# A helical minibinder against nucleoside deaminase

## The starting interface

The starting design was a 65-residue minibinder that laid two helices against a nucleoside deaminase. All structures and changes in binding described here were predicted by computation, and none was measured.

Target: MLAAIEEARKSMSQGGLPIGSVLVRDGKIVARGHNQRVQKGDPMAHAEIDCLTHAGRQKSYKDTVLYSTLMPCYLCSGAVVQFGVPRVIVGESVNFAGGPEFMRRHNVDVVDLQNADCIEMMKKFIAEHPELWSEDIGK

Starting design: QTRRERTLRVAAEQIEDLVRRGRLSREEGYRVFDAVMDDPDVRDGEDFTYAEVAELVREAIRRVR

The two are predicted to dock like this:
């Protein structure tokens, strides 16, 4: 989770939402990403999507684990299911419920760690920038 | 939170502390966590005390190394 938190903090330093992801295979980070919606003006550039885009063309995702600081939304959950990522380790779902049931129904192992650093980071951001958060969740 | 998720949260905290203190590399940390997730008793949702989680992590470290 540490590297995903680093990506989230990088996003925040750029004025974006503090949401980060890493894709890991056999203990090695194969890609990293963070929410880029604000930075790029791209509504599709969620942390998980950015991470998978940086991974580029992969022959298979069957032996990967996706780490995200926040529970994936339905958009990102769809990508997880579509590419057959078998396991998602989530920093927290206190600030956002996301799509865990959808992923689990499609045989994705979703583990919510309730990481205190992830919870506090997102909670602080929502308190300081509620309009940016509302935009990200379509509210 | 499930019993499995509580066990994995405690394991992740212990592993991350070891990485921060330089006792594990980041790569070793991910591999150790994978090994804990795949432990049959962890997968079955058995109850673990904090000390028992520490034993799981130590055994996983030995397997990774």
């Amino acid at each position: 989770m540490l590297a995903a938190i680093e990506e989230a903090r990088k996003s925040m330093s750029q004025g974006g939402l503090p949401i980060g992801s890493v894709l890991v295979r056999d203990g090695k980070i194969v890609a990293r990403g963070h929410n880029q919606r604000v930075q790029k003006g791209d509504p599709m550039a969620h942390a998980e999507i950015d991470c998978l885009t940086h991974a580029g063309r992969q022959k298979s995702y069957k032996d990967t684990v996706l780490y995200s600081t926040l529970m994936p939304c339905y958009l990102c959950s769809g990508a997880v299911v579509q590419f057959g990522v078998p396991r998602v380790i989530v920093g927290e779902s206190v600030n956002f419920a996301g799509g865990p049931e959808f992923m689990r129904r499609h045989n994705v192992d979703v583990v919510d760690l309730q990481n205190a650093d992830c919870i506090e980071m997102m909670k602080k951001f929502i308190a300081e920038h509620p309009e940016l958060w509302s935009e990200d969740i379509g509210k | 939170q499930t019993r499995r998720e509580r066990t994995l949260r405690v394991a992740a905290e212990q592993i991350e502390d070891l990485v921060r203190r330089g006792r594990l590399s980041r790569e070793e940390g991910y591999r150790v966590f994978d090994a804990v997730m795949d432990d049959p008793d962890v997968r079955d949702g058995e109850d673990f005390t904090y000390a028992e989680v520490a034993e799981l992590v130590r055994e996983a470290i030995r397997r990774v190394r």

The binder's first helix ran along the target's strand and loop from Asp109 to Gln114, then reached target Leu2. Its second helix crossed the target's Val24, Ile29, Tyr67 and Ile89, flanked by salt bridges to target Glu6, Asp26 and Arg87. Each new design was made from the best design so far and compared with it.

## The hydrophobic patch and the target's Asp109 strand

Changing Phe33 to Leu in the second helix was predicted to be helpful, and the change was kept. The phenylalanine had rested on target Ile89, whereas leucine met target Tyr67, and neighbouring binder Asp34 gained a salt bridge to target Arg87. The smaller hydrophobic side chain may have let the helix settle more comfortably.

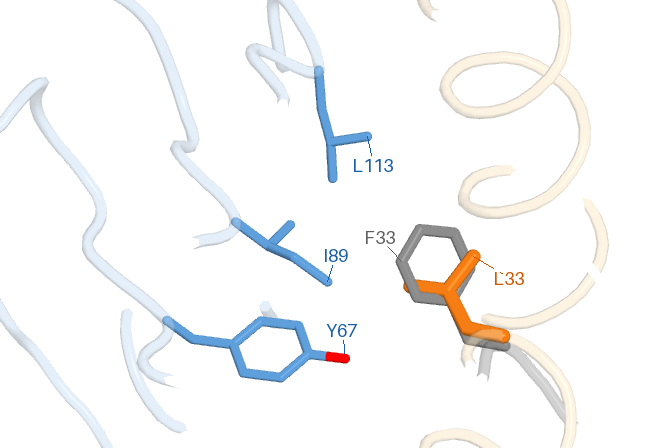
Phe33 (gray) to Leu (orange), with target Tyr67, Ile89 and Leu113 in blue. Dashes in these pictures mark polar contacts in a single prediction; the text goes by what most predictions agree on, which may be fewer bonds.

Arg4 to Val, early in the first helix, was predicted to be very harmful. Arginine had formed a salt bridge with target Asp109, despite lying near the positive target Arg87. Valine, short and uncharged, held no consistent contact, and binder Gln1 switched partners. The salt bridge probably outweighed any nearby repulsion.

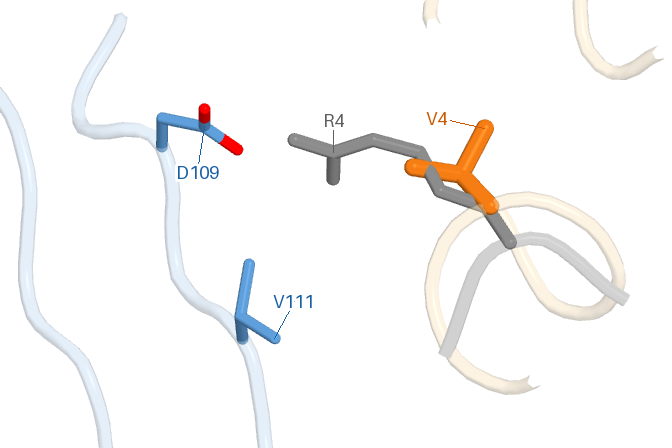
Arg4 to Val, beside target Asp109 and Val111.

Glu5 to Gln and Leu8 to Val, together in the first helix, were predicted to be very harmful. Glu5 had paired with target Arg104 and hydrogen-bonded to the backbone of target Asp112, while Leu8 lay against target Val111. The new design could not be placed reliably. Losing the charge, shortening the hydrophobic side chain, or both could have been responsible.

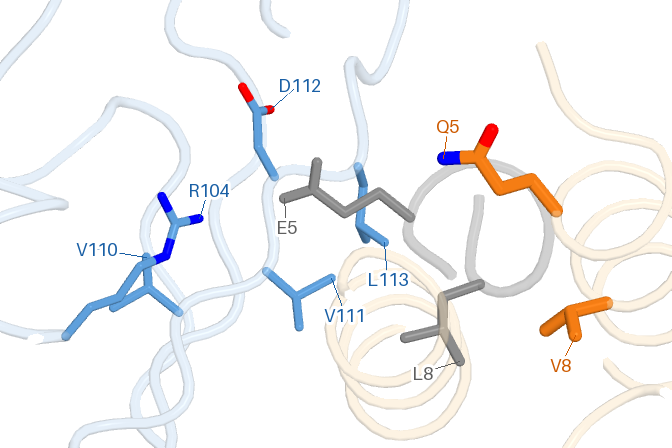
Glu5 to Gln and Leu8 to Val, overlaid on the earlier pose near target Arg104, Val111 and Asp112.

## Around the target's N-terminus

For Glu16 to Lys in the first helix, the predicted effect was very harmful. Both side chains touched target Leu2, but binder Gln1 lost its contacts with target Asp112 and Gln114. A positive charge may be unwelcome beside the target's amino terminus, although the contacts did not establish this.

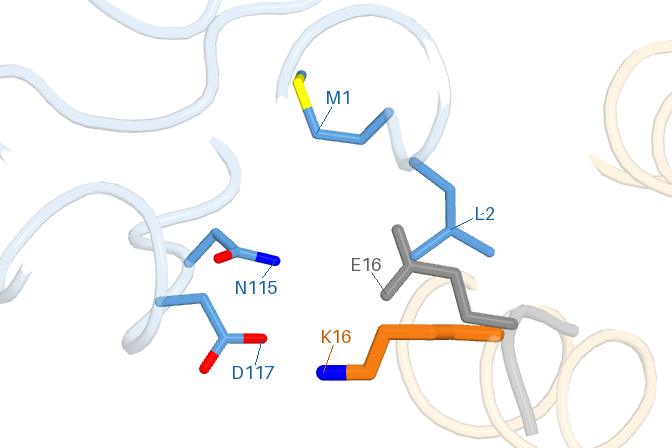
Glu16 to Lys, with target Met1, Leu2, Asn115 and Asp117.

Arg26 to Glu, in the second helix, was predicted to be helpful and was carried forward. Arginine had formed a salt bridge with target Glu6 while sitting near target Arg32. Glutamate gave up the bridge and exchanged one like-charge neighbour for another, target Glu6, so the contacts did not readily explain the gain.

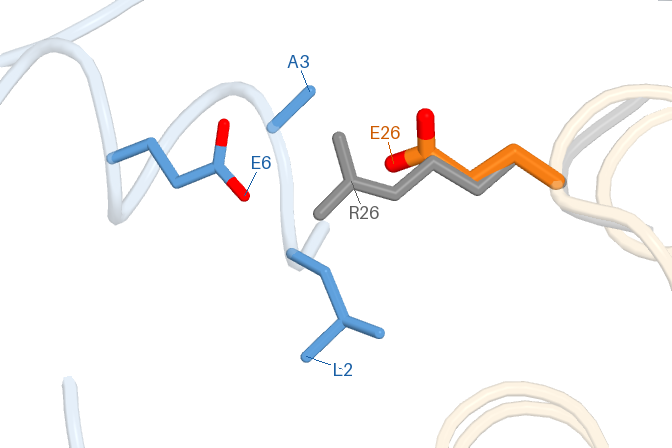
Arg26 to Glu, near target Leu2, Ala3 and Glu6.

Changing Arg20 to Glu in the first helix was predicted to be harmless but no real gain, and it was not kept. Contact with target Leu2 persisted while a salt bridge to target Asp117 disappeared, suggesting that this pair contributed little.

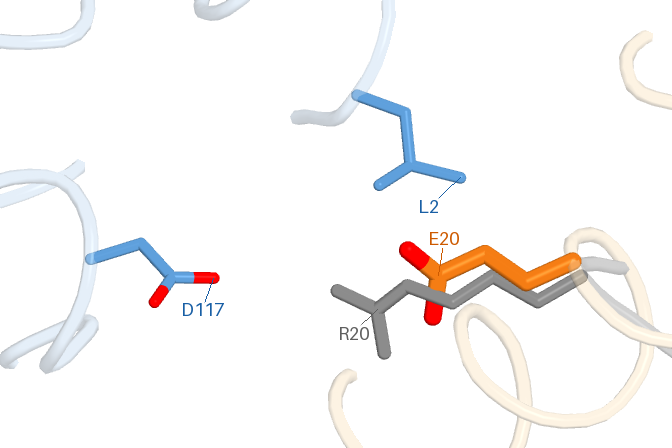
Arg20 to Glu, beside target Leu2 and Asp117.

Glu16 to Ser was predicted to be very harmful. Glutamate had leaned on target Leu2, whereas the serine design had no dependable placement. Together with the lysine result, this suggested that the position needed negative charge, perhaps with enough length to deliver it.

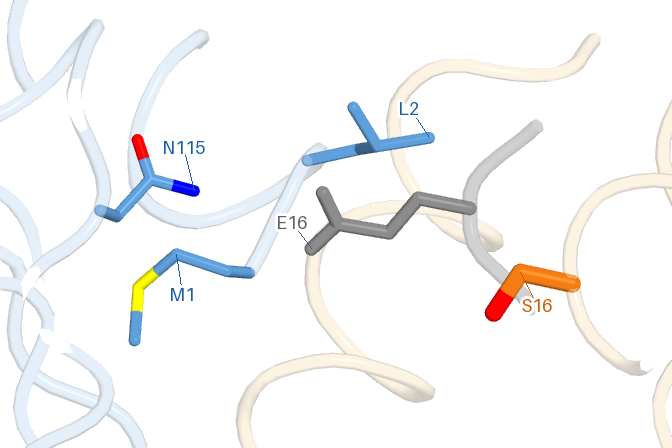
Glu16 to Ser, overlaid on the earlier pose near target Met1, Leu2 and Asn115.

## Along both binder helices

The design combining Ala12 to Asn with Met37 to Ala was predicted to be helpful and became the best design so far. Asn12 kept alanine's contact with target Leu113. Met37 had covered target Arg87 and Ile89, whereas Ala37 only grazed that arginine. Binder Glu5 now nestled against target Val111 and Asp112, and binder Glu16 gained a hydrogen bond to the backbone of target Leu2. The first helix may have seated more closely, but neither change could be credited alone.

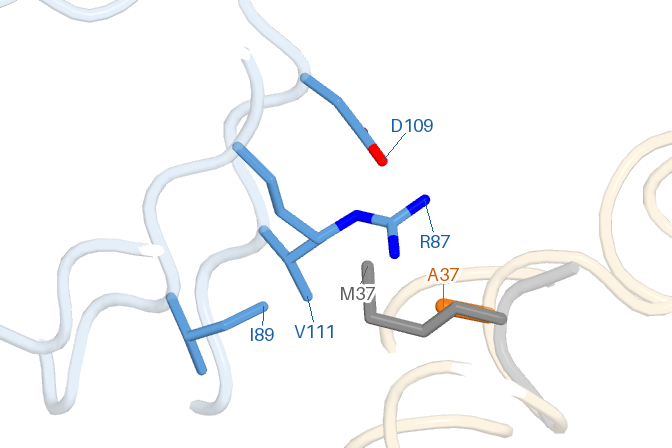
Met37 to Ala, with target Arg87, Ile89, Asp109 and Val111.

Glu5 to Tyr with Val19 to Tyr, both in the first helix, was predicted to be very harmful. Tyr5 replaced the salt bridge to target Arg104 with a hydrogen bond, and bonded to the target backbone at Val110 instead of Asp112. Tyr19 touched target Leu2 as valine had, but binder Glu16 lost its hydrogen bond to target Met1. Lost charge or added bulk could each have mattered.

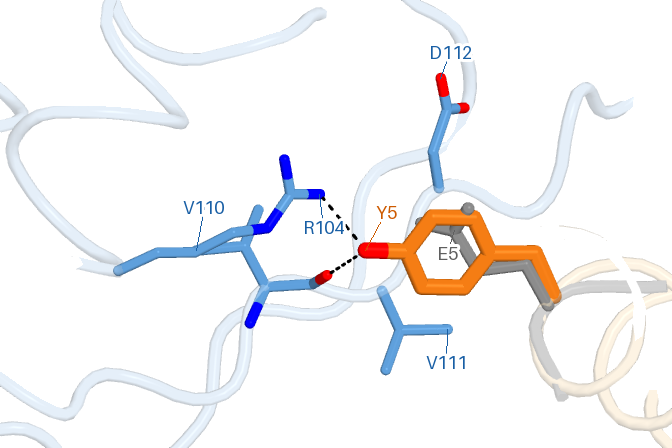
Glu5 to Tyr, near target Arg104, Val110, Val111 and Asp112.

Pairing Glu5 to Asp with Asp38 to Tyr was also predicted to be very harmful. Asp5 kept the backbone hydrogen bond to target Asp112 but lost the salt bridge to target Arg104, presumably because it was one carbon shorter. In the second helix, Tyr38 touched and hydrogen-bonded to target Arg87 in place of a salt bridge. The costs of these lost charge pairs could not be separated.

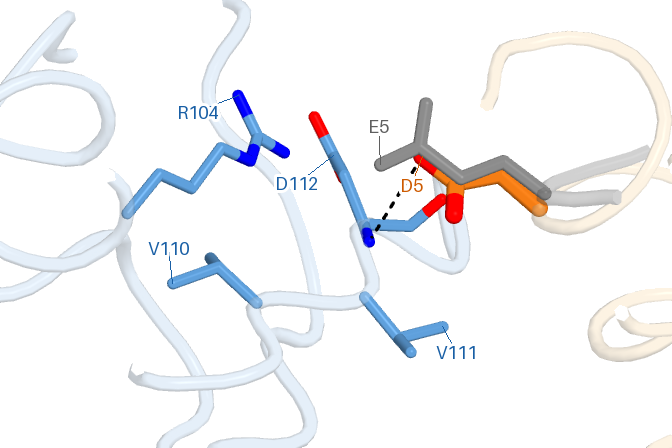
Glu5 to Asp, near target Arg104, Val110, Val111 and Asp112.

Glu16 to Tyr was predicted to be harmful. The ring still lay against target Leu2, but glutamate's hydrogen bonds to the backbone of target Met1 and Leu2 were gone. A carboxylate is well suited to accepting such bonds, which may explain why lysine, serine and tyrosine all fell short.

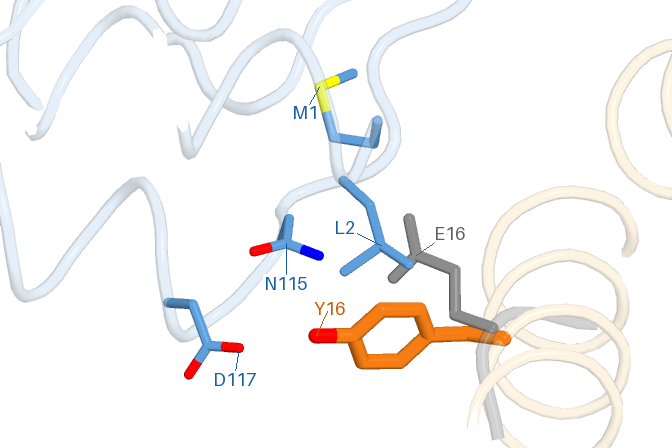
Glu16 to Tyr, with target Met1, Leu2, Asn115 and Asp117.

In the second helix, Ala37 to Tyr was predicted to be harmful. Where alanine had only brushed target Arg87, tyrosine pressed against it and hydrogen-bonded to target Asp109. However, binder Glu5 lost its close fit against target Val111 and Asp112. The ring may have gained its local contacts by displacing the first helix.

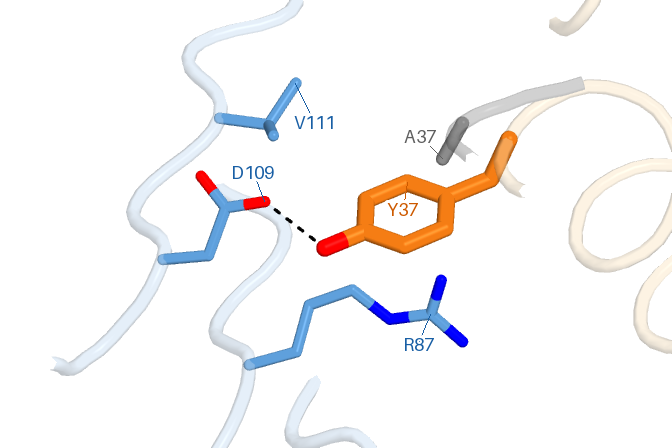
Ala37 to Tyr, beside target Arg87, Asp109 and Val111.

## The rim and centre of the interface

Glu26 to Arg with Leu33 to Phe, which restored the starting residues at both sites, was predicted to be harmful. Glu26 had only skimmed target Ala3 and Ile29, while arginine again paired with target Glu6 near target Arg32. Phe33 met target Ile89 and Leu113 instead of Tyr67, and binder Gln1 and Glu5 lost contacts. The outcome agreed with the earlier single changes.

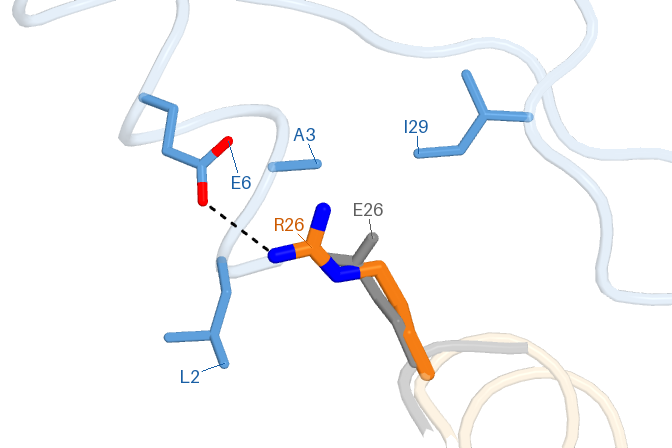
Glu26 to Arg, with target Leu2, Ala3, Glu6 and Ile29.

Glu26 to Leu was predicted to be harmless, with no clear benefit, so glutamate stayed. Leucine, like glutamate, made only glancing contact with target Ile29. Negative charge therefore seemed unnecessary at this rim position.

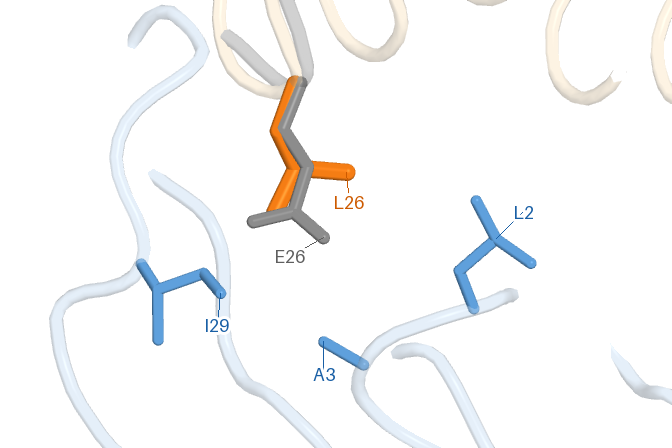
Glu26 to Leu, near target Leu2, Ala3 and Ile29.

Changing Glu26 to Tyr was predicted to be harmful. Tyrosine reached further than glutamate, touching target Leu2 and hydrogen-bonding to target Glu6. These added contacts did not account for the decline.

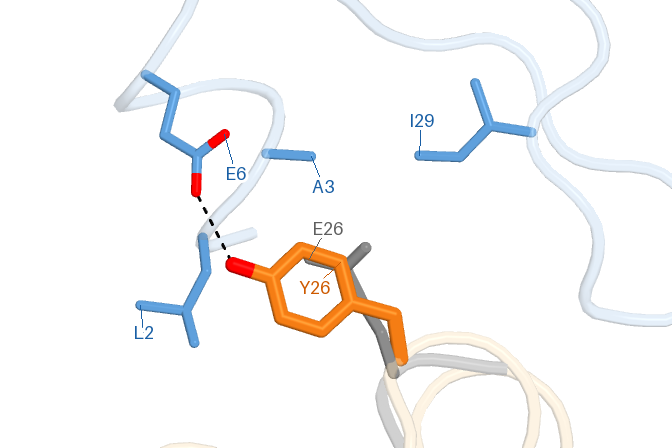
Glu26 to Tyr, with target Leu2, Ala3, Glu6 and Ile29.

In the first helix, Leu8 to Arg was predicted to be very harmful. Arginine kept leucine's contact with target Val111 and added a salt bridge to target Asp109, but it also approached target Arg87, and binder Gln1 lost its contacts. Placing a charge in a hydrophobic contact, beside another positive group, probably cost more than the bridge returned.

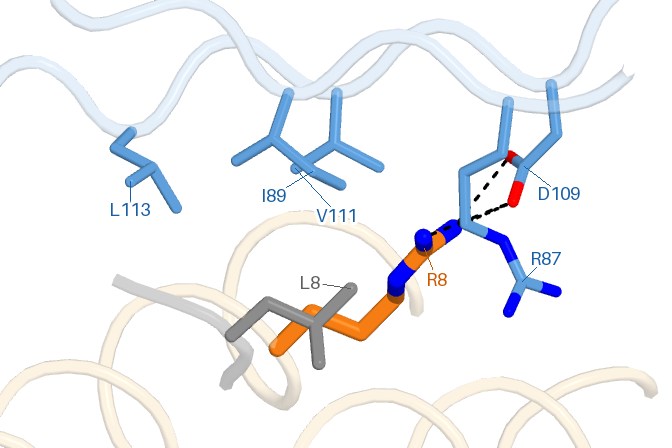
Leu8 to Arg, among target Arg87, Ile89, Asp109, Val111 and Leu113.

For Glu26 to Phe, the predicted effect was harmful. The ring reached target Leu2, where glutamate had stayed largely clear of the target. Since arginine, tyrosine and phenylalanine all fared worse than glutamate while leucine matched it, large side chains seemed poorly suited to this spot beside the target's first helix.

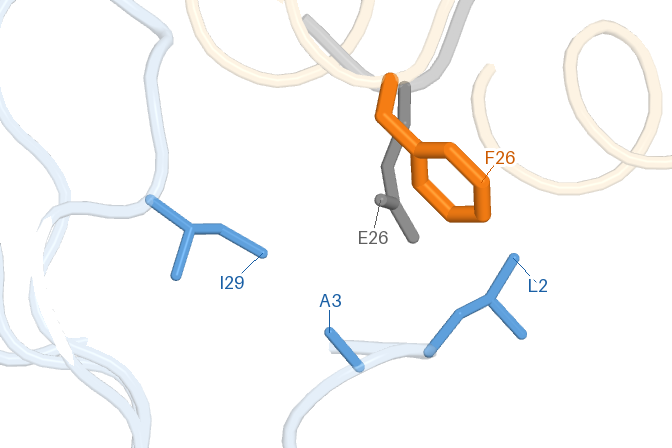
Glu26 to Phe, near target Leu2, Ala3 and Ile29.

Tyr30 to Leu with Ala37 to Leu, both in the second helix, was predicted to be harmful. Leu30 kept tyrosine's contacts with target Val24, Ile29 and Tyr67 but no longer reached Gly27. Leu37 extended onto target Arg87 and Ile89, as methionine had, and binder Glu5 again lost contact with target Val111. Either the missing ring or the renewed bulk could have been responsible.

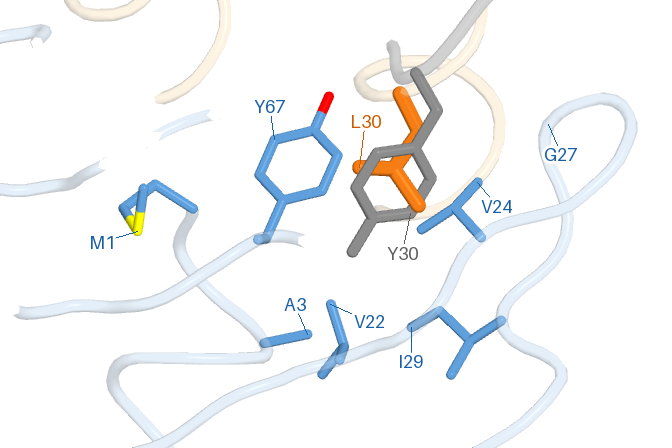
Tyr30 to Leu, with target Val24, Gly27, Ile29 and Tyr67.

## The whole interface

The best design overall carried Ala12 to Asn, Arg26 to Glu, Phe33 to Leu and Met37 to Ala. Together these changes were predicted to be very helpful relative to the start, and the interface was modelled with confidence.

Final design: QTRRERTLRVANEQIEDLVRRGRLSEEEGYRVLDAVADDPDVRDGEDFTYAEVAELVREAIRRVR

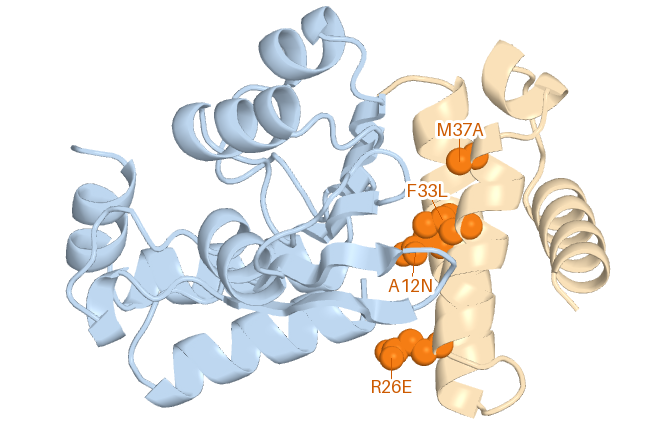
The final complex, with the target in pale blue, the binder in pale orange and the changed side chains as orange spheres.

The predictions favored a first helix anchored at both ends: Arg4 paired with target Asp109, Glu5 reaching target Arg104 and the Asp112 backbone, and Glu16 bonded to the backbone of target Met1 and Leu2. Between them, hydrophobic Leu8 suited target Val111. On the second helix, they favored Leu33 and Tyr30 against the hydrophobic patch around target Tyr67, with Asp34 and Asp38 facing target Arg87. The evidence for binder Glu5, Asn12, Tyr30 and Asp38 came only from paired changes, and Asp34 was never varied.

The predictions disfavored removing the first helix's charged anchors, putting arginine at binder position 8, or placing large side chains at binder positions 26 and 37. Glutamate or leucine suited position 26 and alanine suited position 37, even though bulkier residues there touched more of the target.